The target is the preprotein translocase subunit SecD from Pseudomonadota.

Target sequence: MKANELLPDHADSREINGVVVRKGTVGAFLINAKVWLDSSSDSTQHQQAERDMVESLPALRALGFLDVFAARDPALQKLIDSV

Starting antibody Fv, numbered sequentially along each chain: VH: QVQLQESGAELVRPGASVKLSCKASGYDVELYKMNWVKQRPGQGLEWIGNIKLADGKTNYNQKFKDKATLTVDKSSNTAYIQLSSPTSEDSAVYYCTRGLISLDYWGQGTTLTVSA VL: DIQLTQSPALMSASPGEKVTMTCSASSSIDDIYWYQQKPRSSPKPWIYLTKNLASGVPARFSGSGSGTSYSLTISSMEAEDAATYYCQQTDKDRYTFGGGTKLELK

Here is the predicted structure of the unmutated complex.
């Protein structure tokens, strides 16, 4: 399956297993994970990254991403498992 | 603003069942769990258990499994803890606190007094 | 379950003194959280992920540690730092608190 067969170029999202999945969900999650883990981030940046990751986890599960991949960082994996 | 509003102080006789509440607002309550923490006067913090507001699934500290029952009312975003057969050892402040790994927002606490 | 032992249970410090308190785990853990509690108040998030300061926490606070040994340090004691400090860990959706270190102003 190619990317444009999953989400046509004119669509920004698709429903998968009852969950709306947006373009860029995996990329945004990775960016937020780096902010969340970065000790130079302040607590506001950390909290915003956490909220955004928590909100995107249903979509990552609908994609099956977490069936194939796990976080290397134990604290991040613990957050994923708690949602 | 995240807010956790707990019910008021309670005074009960031993054996009389009691139910304390925690109303959550200011965030997407269905994505998070609500934890309950006990603190006896002059003592430390004890985790009782948590409940996911989305589906009511619970996880208990084994010490409290036969003492505490956690429930939710999704329509009002309210979590409850019910204590069965209270004794003087159940006299404590009960906190609700939001968290997934850390406990990042805390209610003001509800004082429960169990006296004859 | 993983047990957390805090030392000392009670300590005092004069203004300007360096304060260090410890939290020991019964087996290796990945990270630890610290809370400050003053009388008649809820615990407040203080340090998260071992070393990061929560919002509003003064820069004189720091956290460190790994494995089974963790610490909270105040580089220079201030009167407002008098409180009880609790460490906490989470493993497999189970939460454990240390017994607390009560810090008094001398």

All structures, and all verdicts on whether a change strengthens, weakens or preserves binding, are computed rather than measured.

## Trial 1

After heavy-chain Leu100His and Ile101Trp, the binder is predicted to bind far more loosely. In the baseline CDR-H3, Leu100 lies against target Val54, Leu79, Ser82 and Val83, and Ile101 against target Lys78 and Leu79. The variant cannot be placed reliably, though this largely nonpolar patch may tolerate a polar ring or a bulky indole poorly.

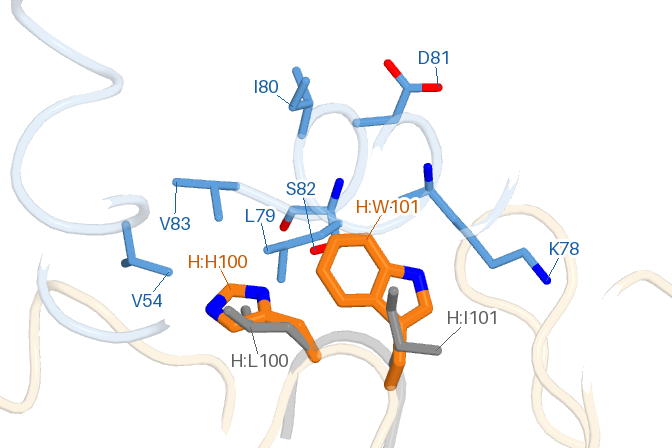
Heavy-chain Leu100His and Ile101Trp, overlaid on the baseline pose near target Val54, Lys78, Leu79, Ser82 and Val83, with old side chains gray, new ones orange and target residues blue. Only one of the repeated predictions is pictured each time, with dashes for its possible hydrogen bonds; only those that persist from model to model count as bonds in the text.

## Trial 2

With heavy-chain Ile101Thr and light-chain Asp30His, the interface is predicted to bind far worse. No dependable pose emerges. Threonine offers less nonpolar surface to target Leu79, and histidine removes an acid from CDR-L1 beside target Pro74, so either could be responsible.

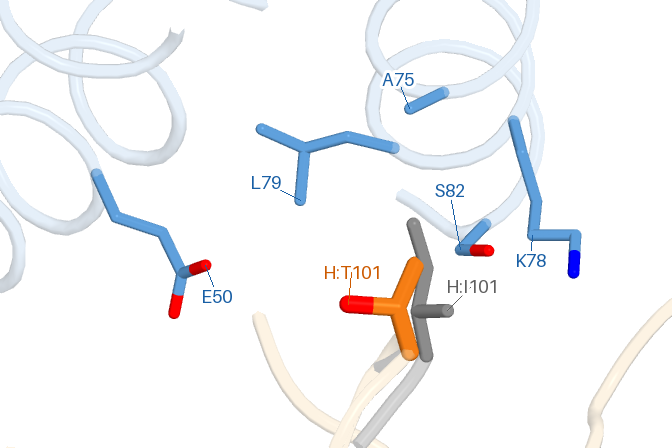
Heavy-chain Ile101Thr near target Ala75, Lys78 and Leu79.

## Trial 3

Should light-chain Ala54Ser be adopted, the target is expected to be held about equally tightly. Both small side chains only graze target Ser43 from CDR-L2, and the hydroxyl finds no partner. The baseline is unchanged.

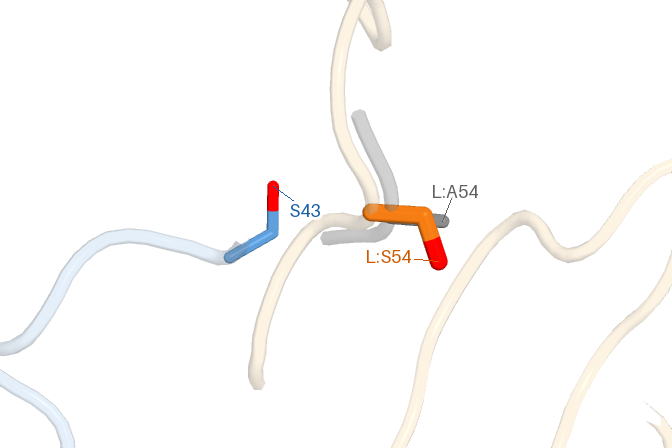
Light-chain Ala54Ser beside target Ser43.

## Trial 4

The predicted effect of heavy-chain Leu31Ile, Tyr32Trp and Lys52Tyr is a large reduction in binding. In the baseline, Leu31 and Tyr32 of CDR-H1 cover target Val54, Leu31 also meets target Glu55, and Lys52 brushes target Val83. Altered branching or added bulk may spoil this fit, but without a reliable pose the cause is unresolved.

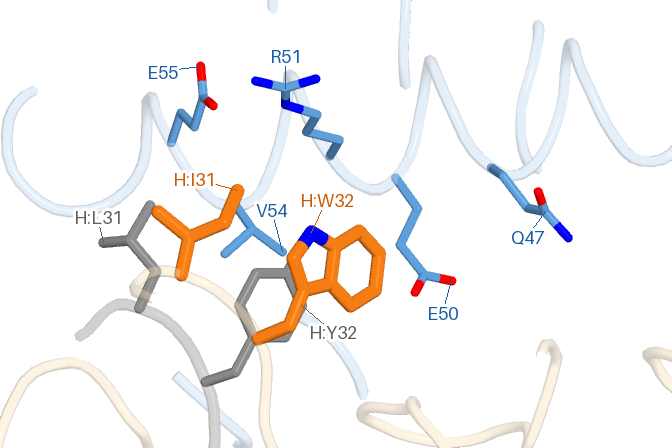
Heavy-chain Leu31Ile and Tyr32Trp near target Arg51, Val54 and Glu55.

## Trial 5

For heavy-chain Lys33Glu with light-chain Thr90Val, computed binding falls sharply. Baseline Lys33 hydrogen-bonds to the backbone of target Ser82, and Thr90 in CDR-L3 makes a backbone hydrogen bond with target Lys78. The variant has no trustworthy pose. Glutamate cannot donate a hydrogen bond as lysine does, and valine lacks threonine's hydroxyl, so either may disturb this region.

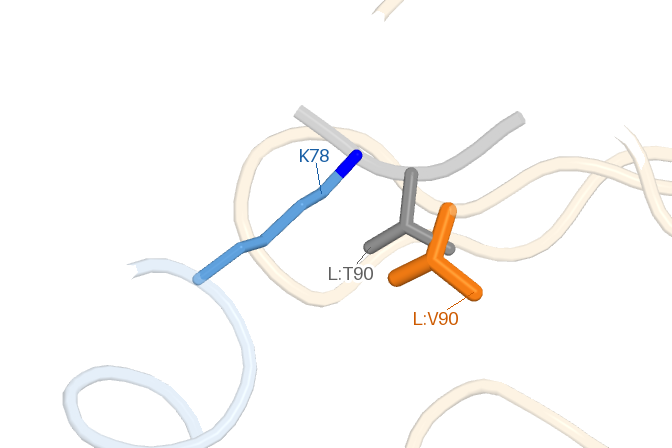
Light-chain Thr90Val beside target Lys78.

## Trial 6

After heavy-chain Leu31Tyr and Leu100Gln, the binder is predicted to bind more loosely. Tyr31 keeps the contacts with target Val54 and Glu55, whereas Gln100 retains only target Leu79, suggesting that a polar amide suits this patch poorly. Heavy-chain Asp28 also comes near the similarly charged target Glu55.

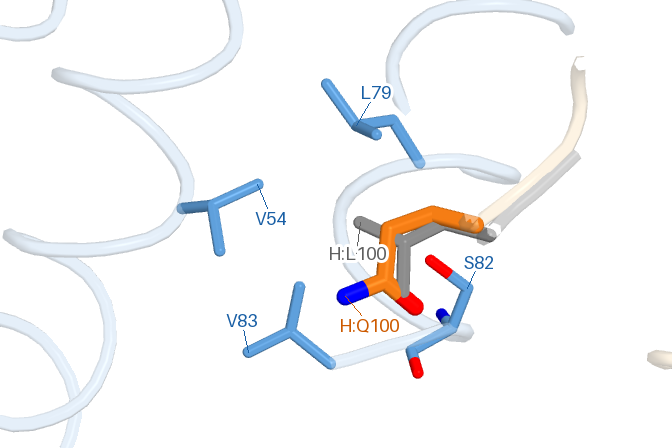
Heavy-chain Leu100Gln among target Val54, Leu79, Ser82 and Val83.

## Trial 7

With light-chain Asp31Glu and Ala54Ser, the modelled interface binds better. Glu31 preserves the salt bridge to target Lys78 and, being one methylene longer, also rests against target Ala75. Ser54 still only skims target Ser43 and was neutral alone, so Glu31 probably supplies the gain. Both changes enter the baseline.

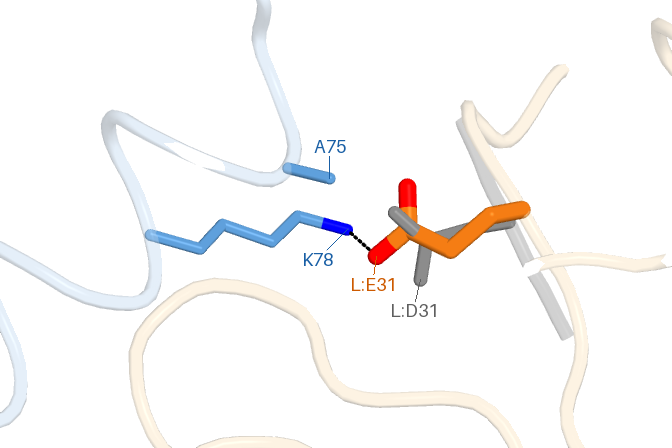
Light-chain Asp31Glu beside target Ala75 and Lys78.

## Trial 8

Should heavy-chain Leu100Tyr and light-chain Ser54Leu and Thr90Gln be adopted, the target is expected to be held more weakly. Tyr100 trades target Leu79 for Val54, Leu54 remains peripheral, and Gln90 adds a hydrogen bond to target Ser82.

Heavy-chain Ile101 gains target Leu79 but loses Trp36, and heavy-chain Leu31 leaves target Val54. Light-chain Asp30 loses the salt bridge to target Lys78 that it forms in the current baseline. The larger side chains may displace their neighbours at a cost exceeding the new bond.

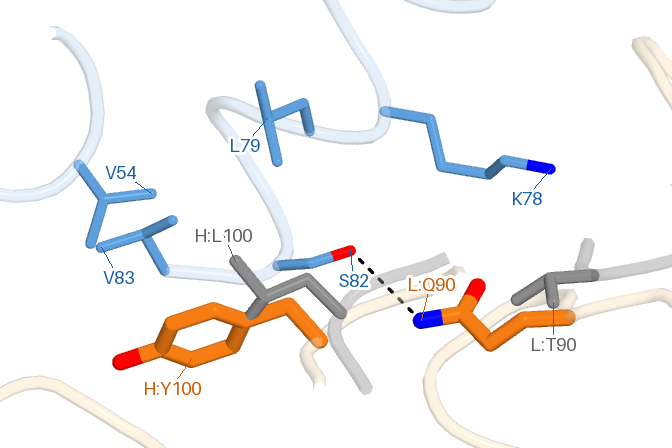
Heavy-chain Leu100Tyr and light-chain Thr90Gln near target Val54, Lys78, Leu79 and Ser82.

## Trial 9

The predicted effect of light-chain Lys51Gln is about neutral. Either residue makes only glancing contact with target Ser39, so the charge here appears to matter little. The baseline keeps Lys51.

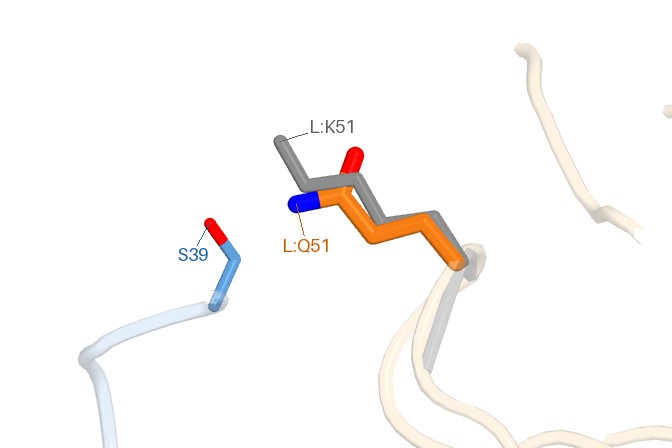
Light-chain Lys51Gln beside target Ser39.

## Trial 10

For light-chain Glu31Ser with Tyr48Phe, computed binding decreases. Serine, short and uncharged, gives up the salt bridge to target Lys78 and most contact with Ala75. Framework Phe48 still lies against target Ser43 and His46, making Ser31 the likelier cause. Heavy-chain Leu100 also loses target Ser82, and new contacts, including a hydrogen bond from heavy-chain Tyr105 to target Gln47, do not compensate.

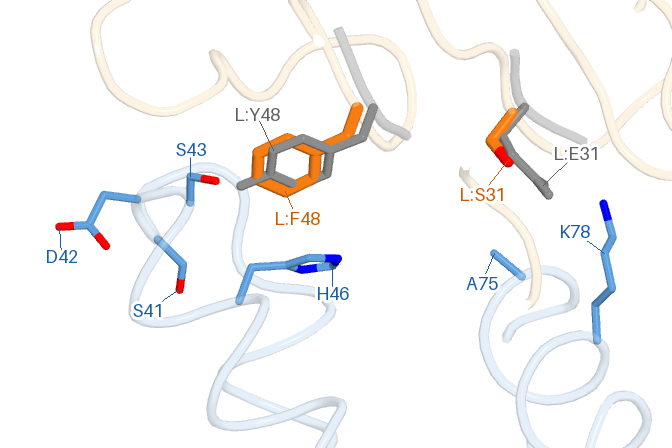
Light-chain Tyr48Phe and Glu31Ser near target Ser43, His46, Ala75 and Lys78.

## Trial 11

After light-chain Tyr48His, Leu49Tyr and Ser55Gln, the binder is expected to bind far more loosely. His48 exchanges target Ser43 for a hydrogen bond to Gln47. Tyr49 keeps Leu49's contact with target Trp36, adds His46 and hydrogen-bonds to Glu50. Gln55 loses the backbone hydrogen bond to target Ser43.

Contacts shift elsewhere too: heavy-chain Leu100 moves from target Leu79 to Val54, heavy-chain Ile101 moves from target Trp36 to Leu79, and light-chain Asp30 leaves target Pro74. Losing the hold on target Ser43 may unseat the binder.

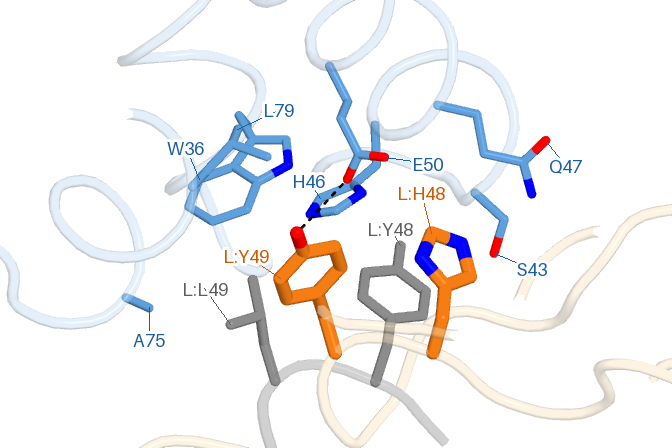
Light-chain Leu49Tyr and Tyr48His near target Trp36, Ser43, His46, Gln47 and Glu50.

## Trial 12

With heavy-chain Asp28Lys, the interface is predicted to bind better. Asp28 in CDR-H1 has no persistent target contact, whereas the longer lysine lies against target Glu55. Replacing a negative charge with a positive one near this acid plausibly helps, although no salt bridge is seen here. Lys28 joins the baseline.

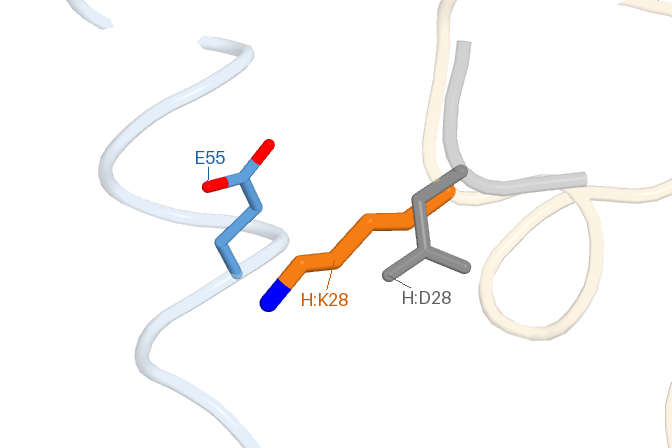
Heavy-chain Asp28Lys beside target Glu55.

## Trial 13

Should light-chain Leu53Trp, Lys92Gly and Tyr95Phe be adopted, the target is expected to be held more tightly. Trp53, like leucine, scarcely meets target Ser43. In CDR-L3, neither Lys92 nor either residue at 95 makes lasting contact, while Gly92 brushes target Lys78 and Ser82. Heavy-chain Ile101 regains target Leu79. Removing a positive charge near target Lys78 may help, but these contacts explain little. All three changes are carried forward.

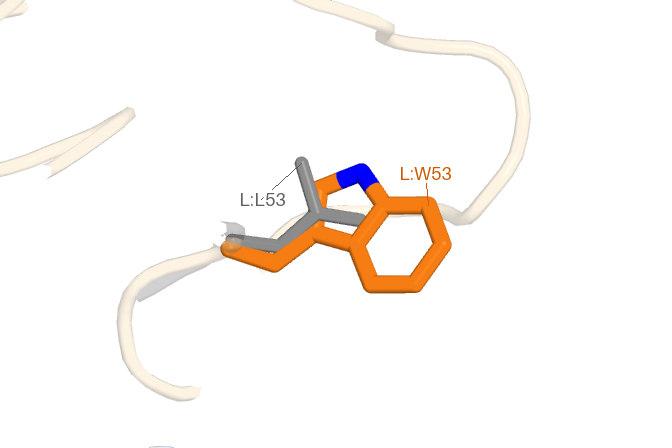
Light-chain Leu53Trp, with no target residue close enough to be drawn.

## Trial 14

The predicted effect of light-chain Glu31Asp, Trp53Leu and Gly92Asn is a reduction in binding. Asp31 now only grazes target Ala75 and Lys78, losing the salt bridge. Leu53 stays marginal, and Asn92 lacks even glycine's faint contacts. Heavy-chain Lys28 gains a salt bridge to target Glu55, to no net benefit. The result again suggests that glutamate's reach matters, without isolating it.

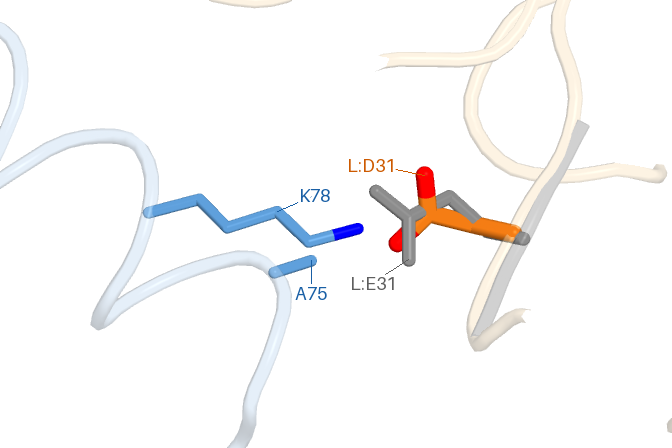
Light-chain Glu31Asp beside target Ala75 and Lys78.

## Trial 15

For heavy-chain Leu31Tyr, computed binding is about unchanged. Tyrosine keeps target Val54 and Glu55 and extends to Pro58, while heavy-chain Lys28 forms a salt bridge with target Glu55. The baseline keeps Leu31. This tolerance further implicates Leu100Gln in trial 6.

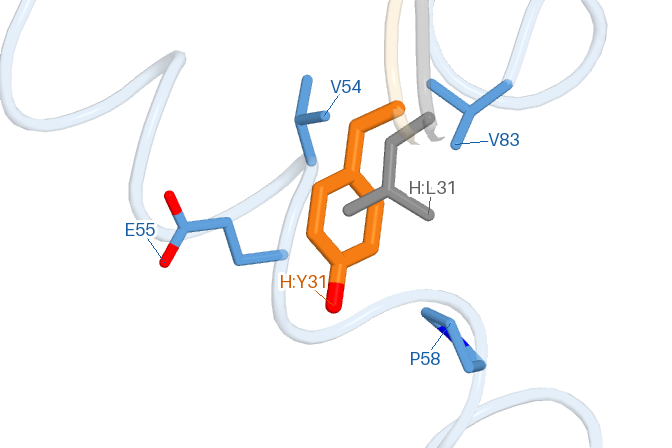
Heavy-chain Leu31Tyr near target Val54, Glu55 and Pro58.

## Final design and target preferences

The best design comes from trial 13 and carries heavy-chain Asp28Lys and light-chain Asp31Glu, Leu53Trp, Ala54Ser, Lys92Gly and Tyr95Phe. It is predicted to bind far better than the start, with a confidently modelled interface.

Final sequence: VH: QVQLQESGAELVRPGASVKLSCKASGYKVELYKMNWVKQRPGQGLEWIGNIKLADGKTNYNQKFKDKATLTVDKSSNTAYIQLSSPTSEDSAVYYCTRGLISLDYWGQGTTLTVSA VL: DIQLTQSPALMSASPGEKVTMTCSASSSIDEIYWYQQKPRSSPKPWIYLTKNWSSGVPARFSGSGSGTSYSLTISSMEAEDAATYYCQQTDGDRFTFGGGTKLELK

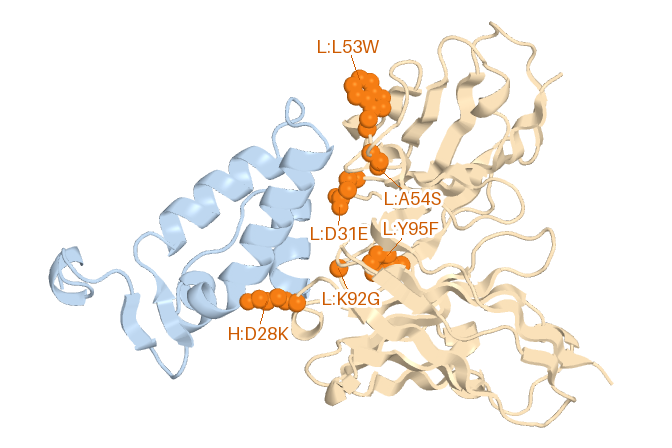
The final complex, with the target pale blue, the binder pale orange and side chains that differ from the start as orange spheres.

The predictions favor aliphatic residues at heavy-chain 100 and 101, where leucine and isoleucine together cover target Trp36, Lys78, Leu79 and Ser82. Target Val54 is met by heavy-chain Tyr32 and by leucine or tyrosine at heavy-chain 31.

They also favor complementary charges: light-chain Asp30 and the longer Glu31 around target Lys78, and heavy-chain Lys28 beside target Glu55. Heavy-chain Asp104 remains near the like-charged target Glu50, an untested pairing.

The preferred designs keep light-chain Tyr48 against target Ser43 and His46, and light-chain Leu49 against target Trp36. They also retain the backbone hydrogen bonds of light-chain Ser55 and Thr90 with target Ser43 and Lys78, respectively.

The predictions disfavor polar or aromatic replacements at heavy-chain 100 and 101, shortening light-chain Glu31, and trading established contacts for new hydrogen bonds, although each was tried only alongside other changes.